# Design review: a nanobody against a Mesorhizobium DUF4279 protein

## The starting design and how it sat

The starting design was a nanobody (VHH) modelled against a DUF4279 domain-containing protein from an unclassified Mesorhizobium, possibly one domain of that protein. All structures and outcomes here were computed, not measured, with each effect obtained by comparing predicted interfaces. Residues are numbered sequentially along each chain, not by an antibody scheme.

Target sequence: MISLSIVDFDADPEGVTAILSLEPTRIVRKGDPMRNGSPRKKNGWSLDGPRQRLRSGAEHENAVNYLIEQMRGREEAFARLRQEVRPKQITIYGGFYQPYHGQCGIWLEPSAMRVLADCGVGWSLDLFVEDEAHQHGNEV

Starting nanobody: QVQLQESGGGLVQPGGSLRLSCAASGTSSLFDNTGWYRQAPGKERELVASIFLFDEEFYAESVEGRFTISRDNVKNTLYLQMNSLKPEDTAMYYCRDNVDNSWGQGTQVTVSS

Modelled complex:
């Protein structure tokens, strides 16, 4: 899965929605229990891409480009978000499982990269390489 | 900047278990996007497991079903429970906070008879 994530802030998450004019797919609130029961210390706001396991560079590219298109034209809104909400980070974050024998690449057009830069949003990629020993057990 | 310290490595027999810990200081947000990496001798550092904002867990296929990532915001600690250890799990293990882009110094895991 890949998401536009706004993390570690104290303001109400609805304030993020109002500033960006973007509806989140998920919110975490300060005090909410984590899986192990410990409380979250800060709020979080997320706009999610595809929820299923991404299995190719092309699927990752499509998910990243979808999220970037939600950001296009909102550069001033993101600047306001950084000034008023002051989240610790704003990131497109996610990964995919690279096939053991497959070649894959990831391409972002310069205009898409400009949207990331102008919004002040980072891109983080987790790449999991399929193990040779498990190749027979992993089907798309 | 967050400071990370791994612990819990050691020598264990095949089929054994270890629990790695990564203690963090200097941040309240270590655990929104973080993971464990490993580097075996002569190999590239590889991502082993990661955990996202909503506790979604992702694993390298070589460890899926055997390893479990978890976190504790009260203790400000990230964990990796490693079960059914194999000789190929022998590596230096590192934690990383992707929000602060910080690395720990590593803890050695050695699986041999």
């Amino acid at each position: 899965m890949i998401s536009l994530s706004i993390v570690d802030f104290d303001a109400d998450p609805e304030g993020v929605t109002a500033i960006l004019s973007l509806e989140p797919t998920r919110i975490v609130r300060k005090g909410d229990p984590m899986r192990n029961g410990s409380p979250r210390k800060k709020n979080g706001w997320s706009l999610d891409g595809p929820r299923q396991r991404l299995r190719s560079g092309a699927e990752h590219e499509n998910a990243v480009n979808y999220l970037i298109e939600q950001m296009r034209g909102r550069e001033e809104a993101f600047a306001r978000l950084r000034q008023e909400v002051r989240p610790k980070q704003i990131t497109i974050y996610g990964g995919f499982y690279q096939p053991y024998h497959g070649q894959c690449g990831i391409w972002l057009e310069p205009s898409a990269m400009r949207v990331l830069a102008d919004c002040g949003v980072g891109w983080s990629l987790d790449l999991f390489v399929e193990d040779e020993a498990h190749q027979h057990g992993n089907e798309v | 900047q967050v400071q990370l310290q791994e612990s819990g490595g050691g020598l264990v027999q095949p089929g054994g278990s270890l629990r790695l810990s990564c203690a963090a200081s200097g941040t309240s947000s270590l655990f929104d996007n973080t993971g464990w990496y490993r580097q075996a001798p002569g190999k590239e550092r590889e991502l082993v497991a990661s955990i996202f904002l909503f506790d979604e867990e992702f694993y390298a296929e070589s460890v899926e079903g055997r390893f479990t990532i978890s976190r504790d915001n009260v203790k400000n600690t990230l964990y990796l429970q490693m079960n059914s250890l194999k000789p190929e799990d022998t590596a230096m293990y590192y934690c990383r906070d992707n929000v602060d882009n910080s690395w720990g110094q590593g803890t050695q895991v050695t699986v041999s008879s």

The nanobody lay across the target's strands, touching them largely through CDR2. Binder F52 packed on target Y93, binder L53 and F54 sat near target V7, V28 and S46, and binder F58 rested on target F128. Binder D55, E56 and E57 formed salt bridges with target R40, R26 and R35, respectively. From the framework, binder E61 and E64 reached the target loop carrying R53.

Each trial was made on the best design so far, called the baseline.

## CDR2 on the target's strands

Trial 1 was F52G, which removed the CDR2 ring that had packed on target Y93. Once the edit was made, the predicted interaction was strengthened, and F52G entered the baseline. Glycine only grazed Y93, but binder D32 gained a salt bridge to target K42, binder F58 reached target G94, and binder N73 packed on target K41. Binder S29 and D32 let go of target D8 and V7, and binder L53 left target G44. The ring had probably propped the loop away from a better seat.

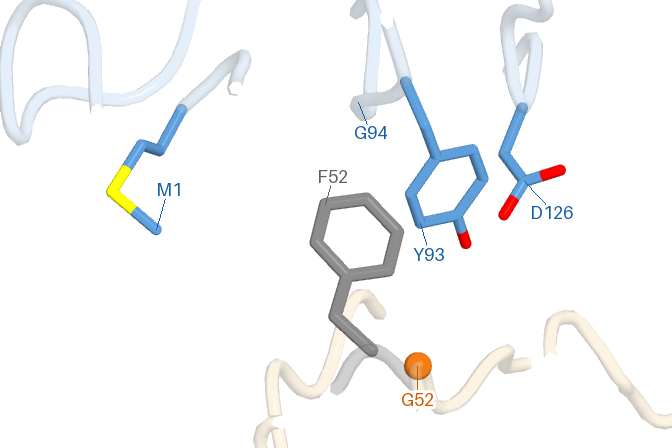
F52G near target Y93, G94 and D126, with the old side chain in gray, the new one in orange and target residues in blue. Dashes in these pictures mark polar contacts in a single prediction; the text goes by what most predictions agree on, which may be fewer bonds.

Trial 2 was L53T+D55H. Binder L53 had packed on target V7 and hydrogen-bonded through its backbone to target R40, which also formed a salt bridge with binder D55. When the pair was modelled, the complex was greatly destabilized, and the baseline stayed. The variant could not be placed reliably, so its contacts were unknown. Losing hydrophobic surface or negative charge could each have mattered, but the trial did not separate them.

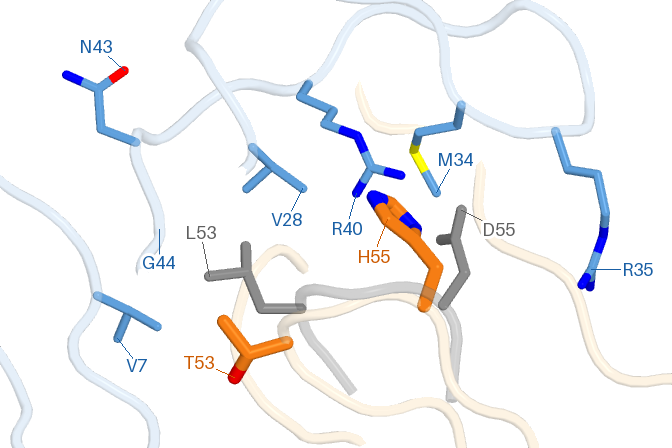
L53T+D55H laid onto the earlier design's pose, near target V7, V28, M34 and R40.

Trial 3 was E56P, at a CDR2 glutamate that lay against target R26 and paired with its charge. Predicted binding seemed far weaker than for the baseline, and the edit was dropped. Again no dependable pose emerged. Proline removes the charge and the backbone NH while restricting backbone angles, so it may have distorted the loop as well as breaking the salt bridge.

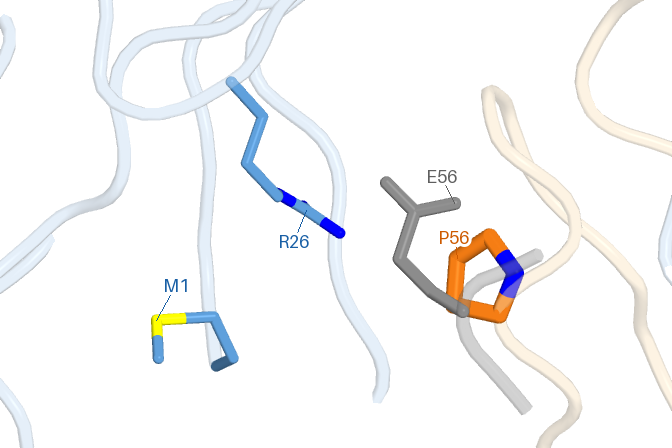
E56P with target M1 and R26.

Trial 4 was F54L. The CDR2 phenylalanine had covered target R26, V28, G44, W45 and S46, with a backbone hydrogen bond to R26. The computed effect was favorable for binding, and F54L joined F52G in the baseline. Leucine kept the hydrogen bond and packed on target V7 and G44. Binder L53 gained packing on target Y93, while binder E56 stopped packing on R26. Although leucine touched less of the target, it probably let the neighboring residues settle more comfortably.

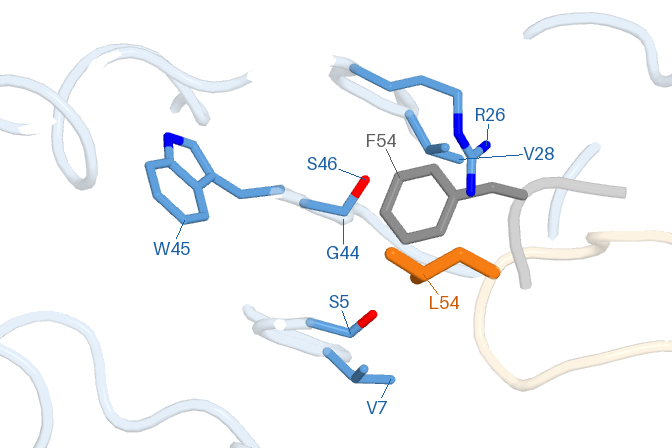
F54L among target V7, R26, V28, G44 and S46.

## Aspartates near the target's K42 and R40

Trial 5 was D32Q, in CDR1, where the aspartate only brushed target K42 in the current baseline. The variant's predicted binding was judged worse, and it was set aside. Glutamine hydrogen-bonded to target Q89, binder E56 bonded to target S5, and binder T68 and S70 met target R35. However, binder L53 lost target Y93, binder D55 lost target M34, and binder N73 lost its backbone bond to target S38. A longer, neutral residue may have shifted the binder, with no charge left to draw it toward K42.

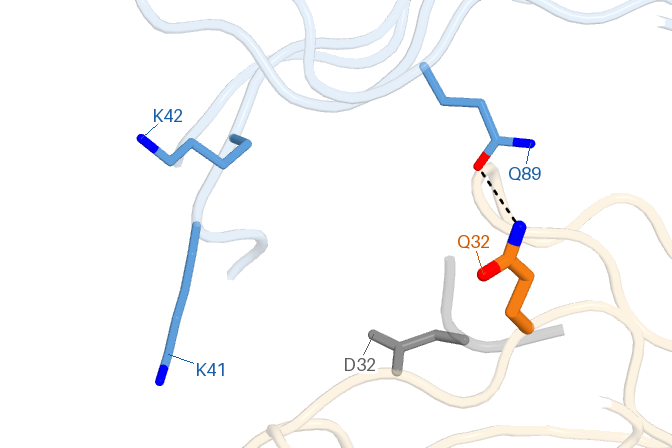
D32Q with target K41, K42 and Q89.

Trial 6 was D55N, at the CDR2 aspartate that packed on target M34 and formed a salt bridge with target R40. With this edit, the modelled interaction was undermined, so D55 stayed. Asparagine kept the M34 packing but lost the bridge. The backbone hydrogen bond of binder L54 moved from target R26 to R40, and binder L53 came off target Y93. Since the two side chains are almost the same shape, charge was the likely difference.

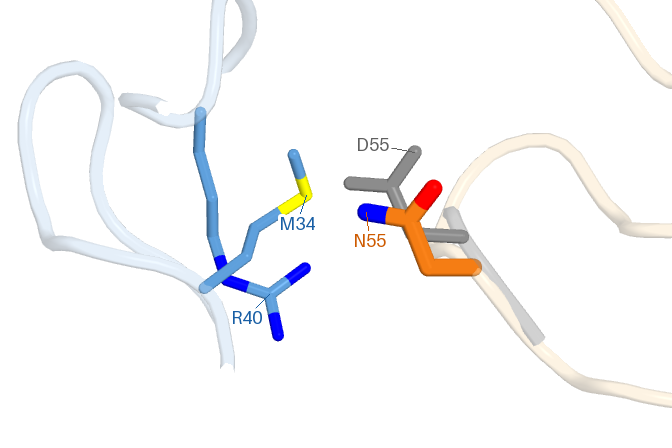
D55N with target M34 and R40.

## Side chains around the target's V7 and K42

Trial 7 was L54V, shortening the leucine that packed on target V7 and G44 and bonded through its backbone to target R26. When it was modelled, the complex was destabilized, and leucine was retained. Valine kept the bond and G44 but touched target V28 instead of V7, while binder R71 gained target M34. With phenylalanine also behind leucine, the site appeared to prefer an intermediate size.

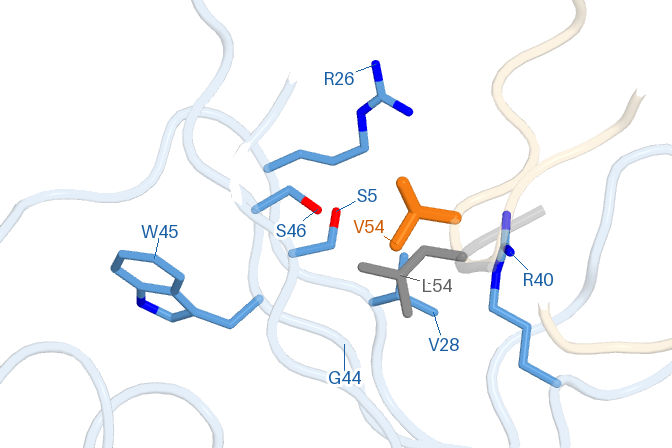
L54V among target R26, V28, G44 and S46.

Trial 8 was L53I. This CDR2 leucine had packed on target V7 and Y93, with a backbone hydrogen bond to target K42. Predicted binding appeared weaker than for the baseline, which remained in place. Isoleucine kept only V7, although binder E61 gained packing on target E130. The two residues are isomers, so shape was the likely cause: branching next to the backbone may have kept isoleucine from reaching Y93.

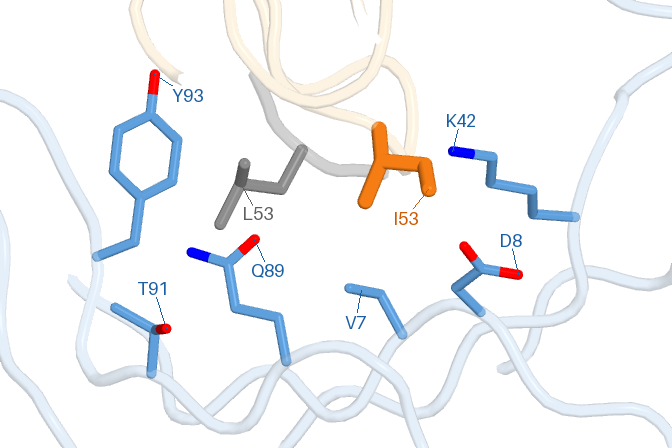
L53I with target V7, K42 and Y93.

Trial 9 was F31L, at a CDR1 residue whose backbone hydrogen-bonded to target K42. The computed effect on binding was roughly neutral, and the baseline kept F31. Leucine packed on target K41 in place of that bond. The exchange seemed about even, suggesting that the ring itself contributed little to the interface.

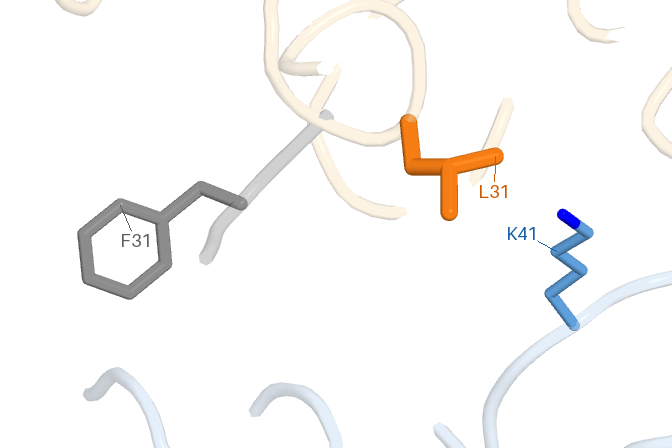
F31L near target K41, with the old binder laid onto the new pose.

## The target strand carrying Y93

Trial 10 was G52L, placing a side chain where glycine had scarcely touched target Y93. Predicted binding was judged far worse than the baseline's, so glycine stayed. Leucine packed on Y93, but binder L53 and F58 both lost it, while binder L54 picked up target V28 and S46. Like the original phenylalanine, leucine seemed to claim Y93 at its neighbors' expense.

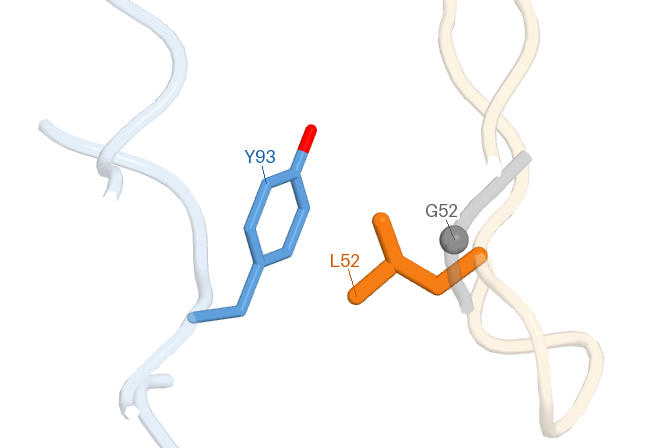
G52L with target Y93.

Trial 11 was L53P+F58W, both in CDR2. Binder L53 had packed on target V7 and Y93 and bonded to target K42, while binder F58 lay over target Y93, G94, G95 and F128. Once both edits were made, the predicted interaction was strengthened, and the pair was carried forward. Proline held V7 and Y93 without the K42 bond. Tryptophan kept the phenylalanine's contacts and added target M1, and binder E56 also came onto Y93. Target glycines leave a flat surface suited to a broad ring, and proline may have steadied the loop, but neither edit was tested alone.

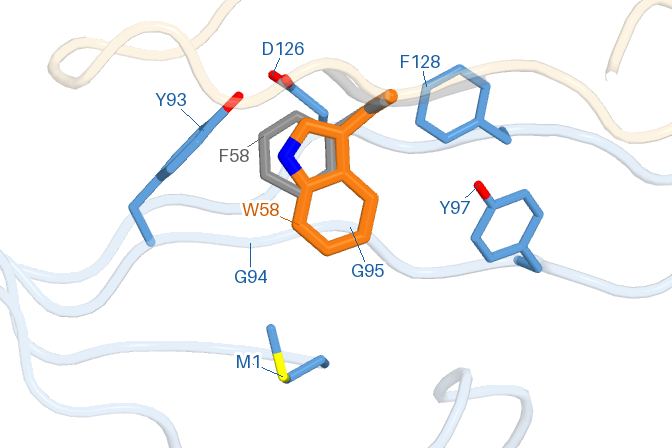
F58W among target M1, Y93, G94, G95 and F128.

## The target's basic residues and the adjoining strands

Trial 12 was D32Y, at the CDR1 aspartate that now formed a salt bridge with target K42. The modelled complex was strongly destabilized, and the edit was not kept. Tyrosine packed on target V7 and K88 and hydrogen-bonded to target D8. Other contacts appeared too, but the bridge was gone, and binder D55, E56 and E61 lost packing on target M34, Y93 and Y97, respectively. As with glutamine, a larger neutral residue apparently disturbed the seating well beyond CDR1.

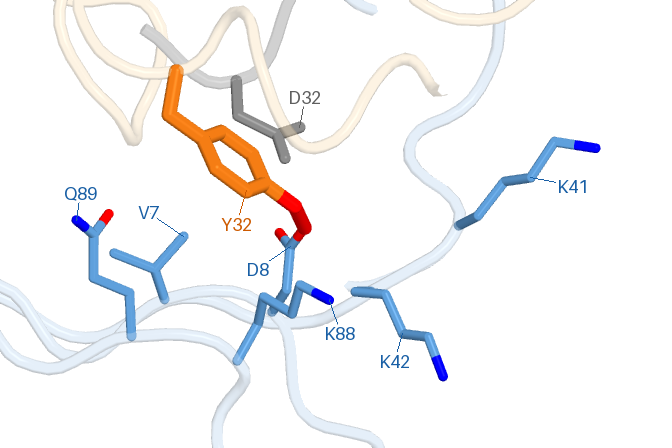
D32Y with target V7, D8, K42 and K88.

Trial 13 was L54D+Y59H. Binder L54 had packed on target V7, V28 and G44 and bonded to target R26, while the backbone of binder Y59 bonded to target Y97. Predicted binding seemed much lower than for the baseline, which stood. Histidine kept the Y97 bond. Aspartate traded the packing for hydrogen bonds to target S5 and S46 and a salt bridge to R26, and binder E56 left target Y93 and also paired with R26. Burying a charge in a partly hydrophobic site may have been costly, though Y59H could not be ruled out.

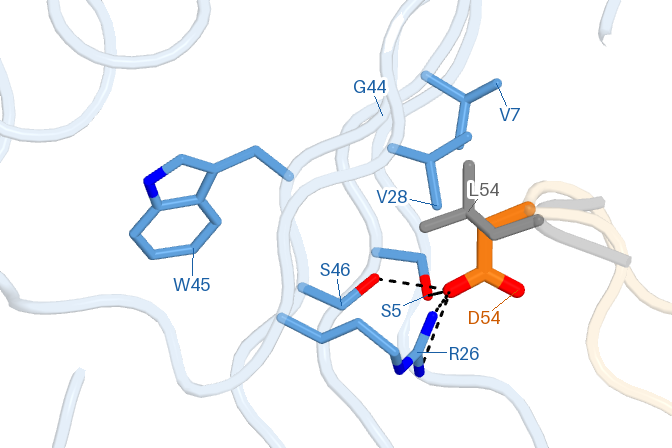
L54D among target S5, V7, R26, V28 and S46.

Trial 14 was E57L, at the CDR2 glutamate paired with target R35. The computed effect was highly unfavorable for binding, and E57 stayed. Leucine found no lasting contact, and binder W58 lost target M1. The salt bridge had probably anchored this stretch of CDR2 in a way that a hydrophobic residue could not.

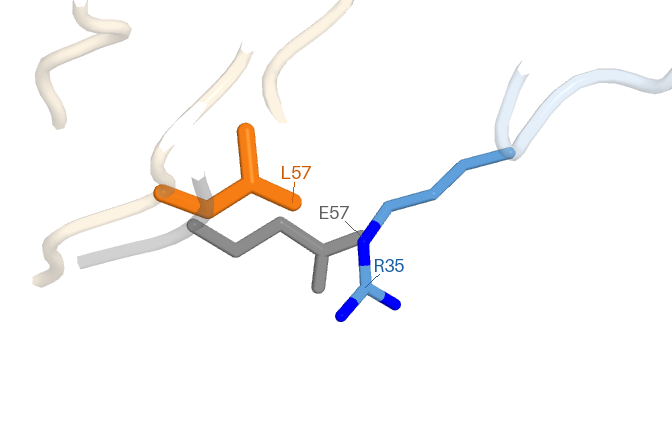
E57L with target R35.

## Packing across the target's sheet

Trial 15 was G52Y, again at the glycine that only skimmed target Y93. The variant's predicted binding was judged far worse, leaving the baseline unchanged. Tyrosine packed on target Y93, G94 and D126, hydrogen-bonding to D126 and the G94 backbone. Yet binder W58 lost Y93, and binder L54 slid from target V7 to S46. Crowding was again the likely cause, and even added hydrogen bonds did not offset it.

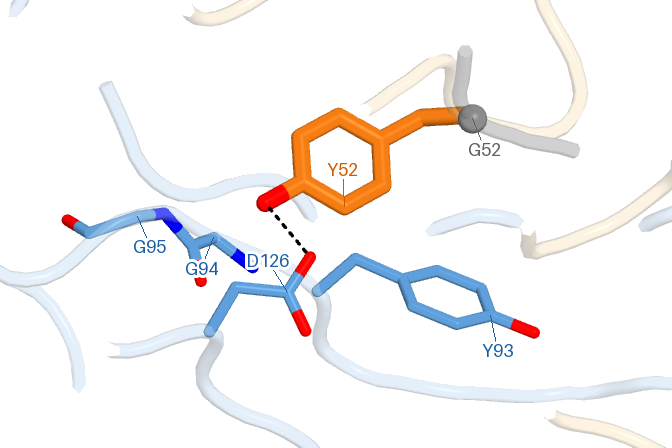
G52Y with target Y93, G94, G95 and D126.

Trial 16 was N33H+L54W. Binder N33, in CDR1, had lightly touched target Y93, S124 and D126, while binder L54 packed on target V7, V28 and G44 and bonded to target R26. With both edits, the modelled interaction was severely undermined, and neither was adopted. Histidine packed on Y93 and D126 and bonded to D126, and tryptophan spread from target V7 to W45 and S46. Binder D32 lost its bridge to target K42 and came near the like charge of target D8, while binder E56 and W58 lost target Y93 and M1. Added bulk probably displaced the binder, but either edit could have been responsible.

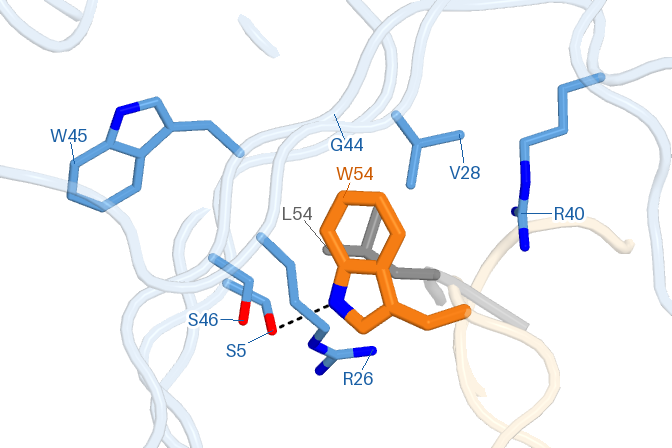
L54W among target S5, R26, V28, G44, W45 and S46.

## The final design

The best design came from trial 11 and carried F52G+L53P+F54L+F58W. Its predicted binding was far better than the starting design's, and its interface was modelled with confidence.

Final nanobody: QVQLQESGGGLVQPGGSLRLSCAASGTSSLFDNTGWYRQAPGKERELVASIGPLDEEWYAESVEGRFTISRDNVKNTLYLQMNSLKPEDTAMYYCRDNVDNSWGQGTQVTVSS

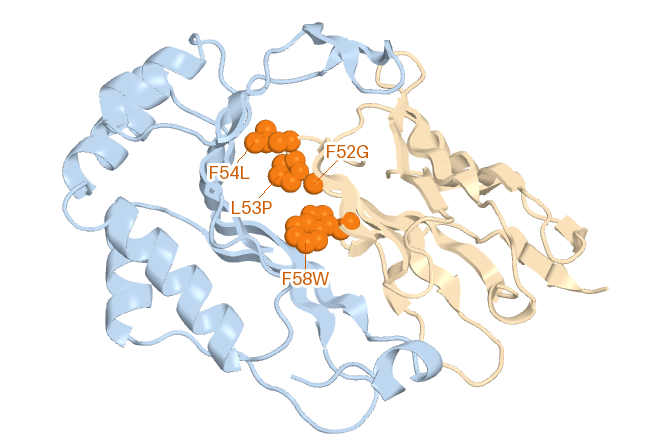
The whole final complex, with the target in pale blue, the binder in pale orange and side chains that differ from the start as orange spheres.

## What this target wants from a binder

The predictions favored a CDR2 lying close against the target's strands. That meant glycine at binder position 52, leaving target Y93 to its neighbors, and leucine at 54, against target V7, V28 and G44. Proline at 53 and tryptophan at 58 were favored as a pair, with the ring covering target Y93, G94, G95 and F128.

Around that core, the predictions favored acids at binder 32, 55 and 57, facing target K42, R40 and R35, and glutamate over proline at 56. Binder L47 and S50 near target D126, and binder E61 and E64 near target R53, also held the final interface but were never varied.

The predictions argued against bulk at 52, isoleucine at 53, valine or phenylalanine in place of leucine at 54, and neutral replacements for the acids. New contacts at an edited residue were a poor guide, because they often came with losses among its neighbors.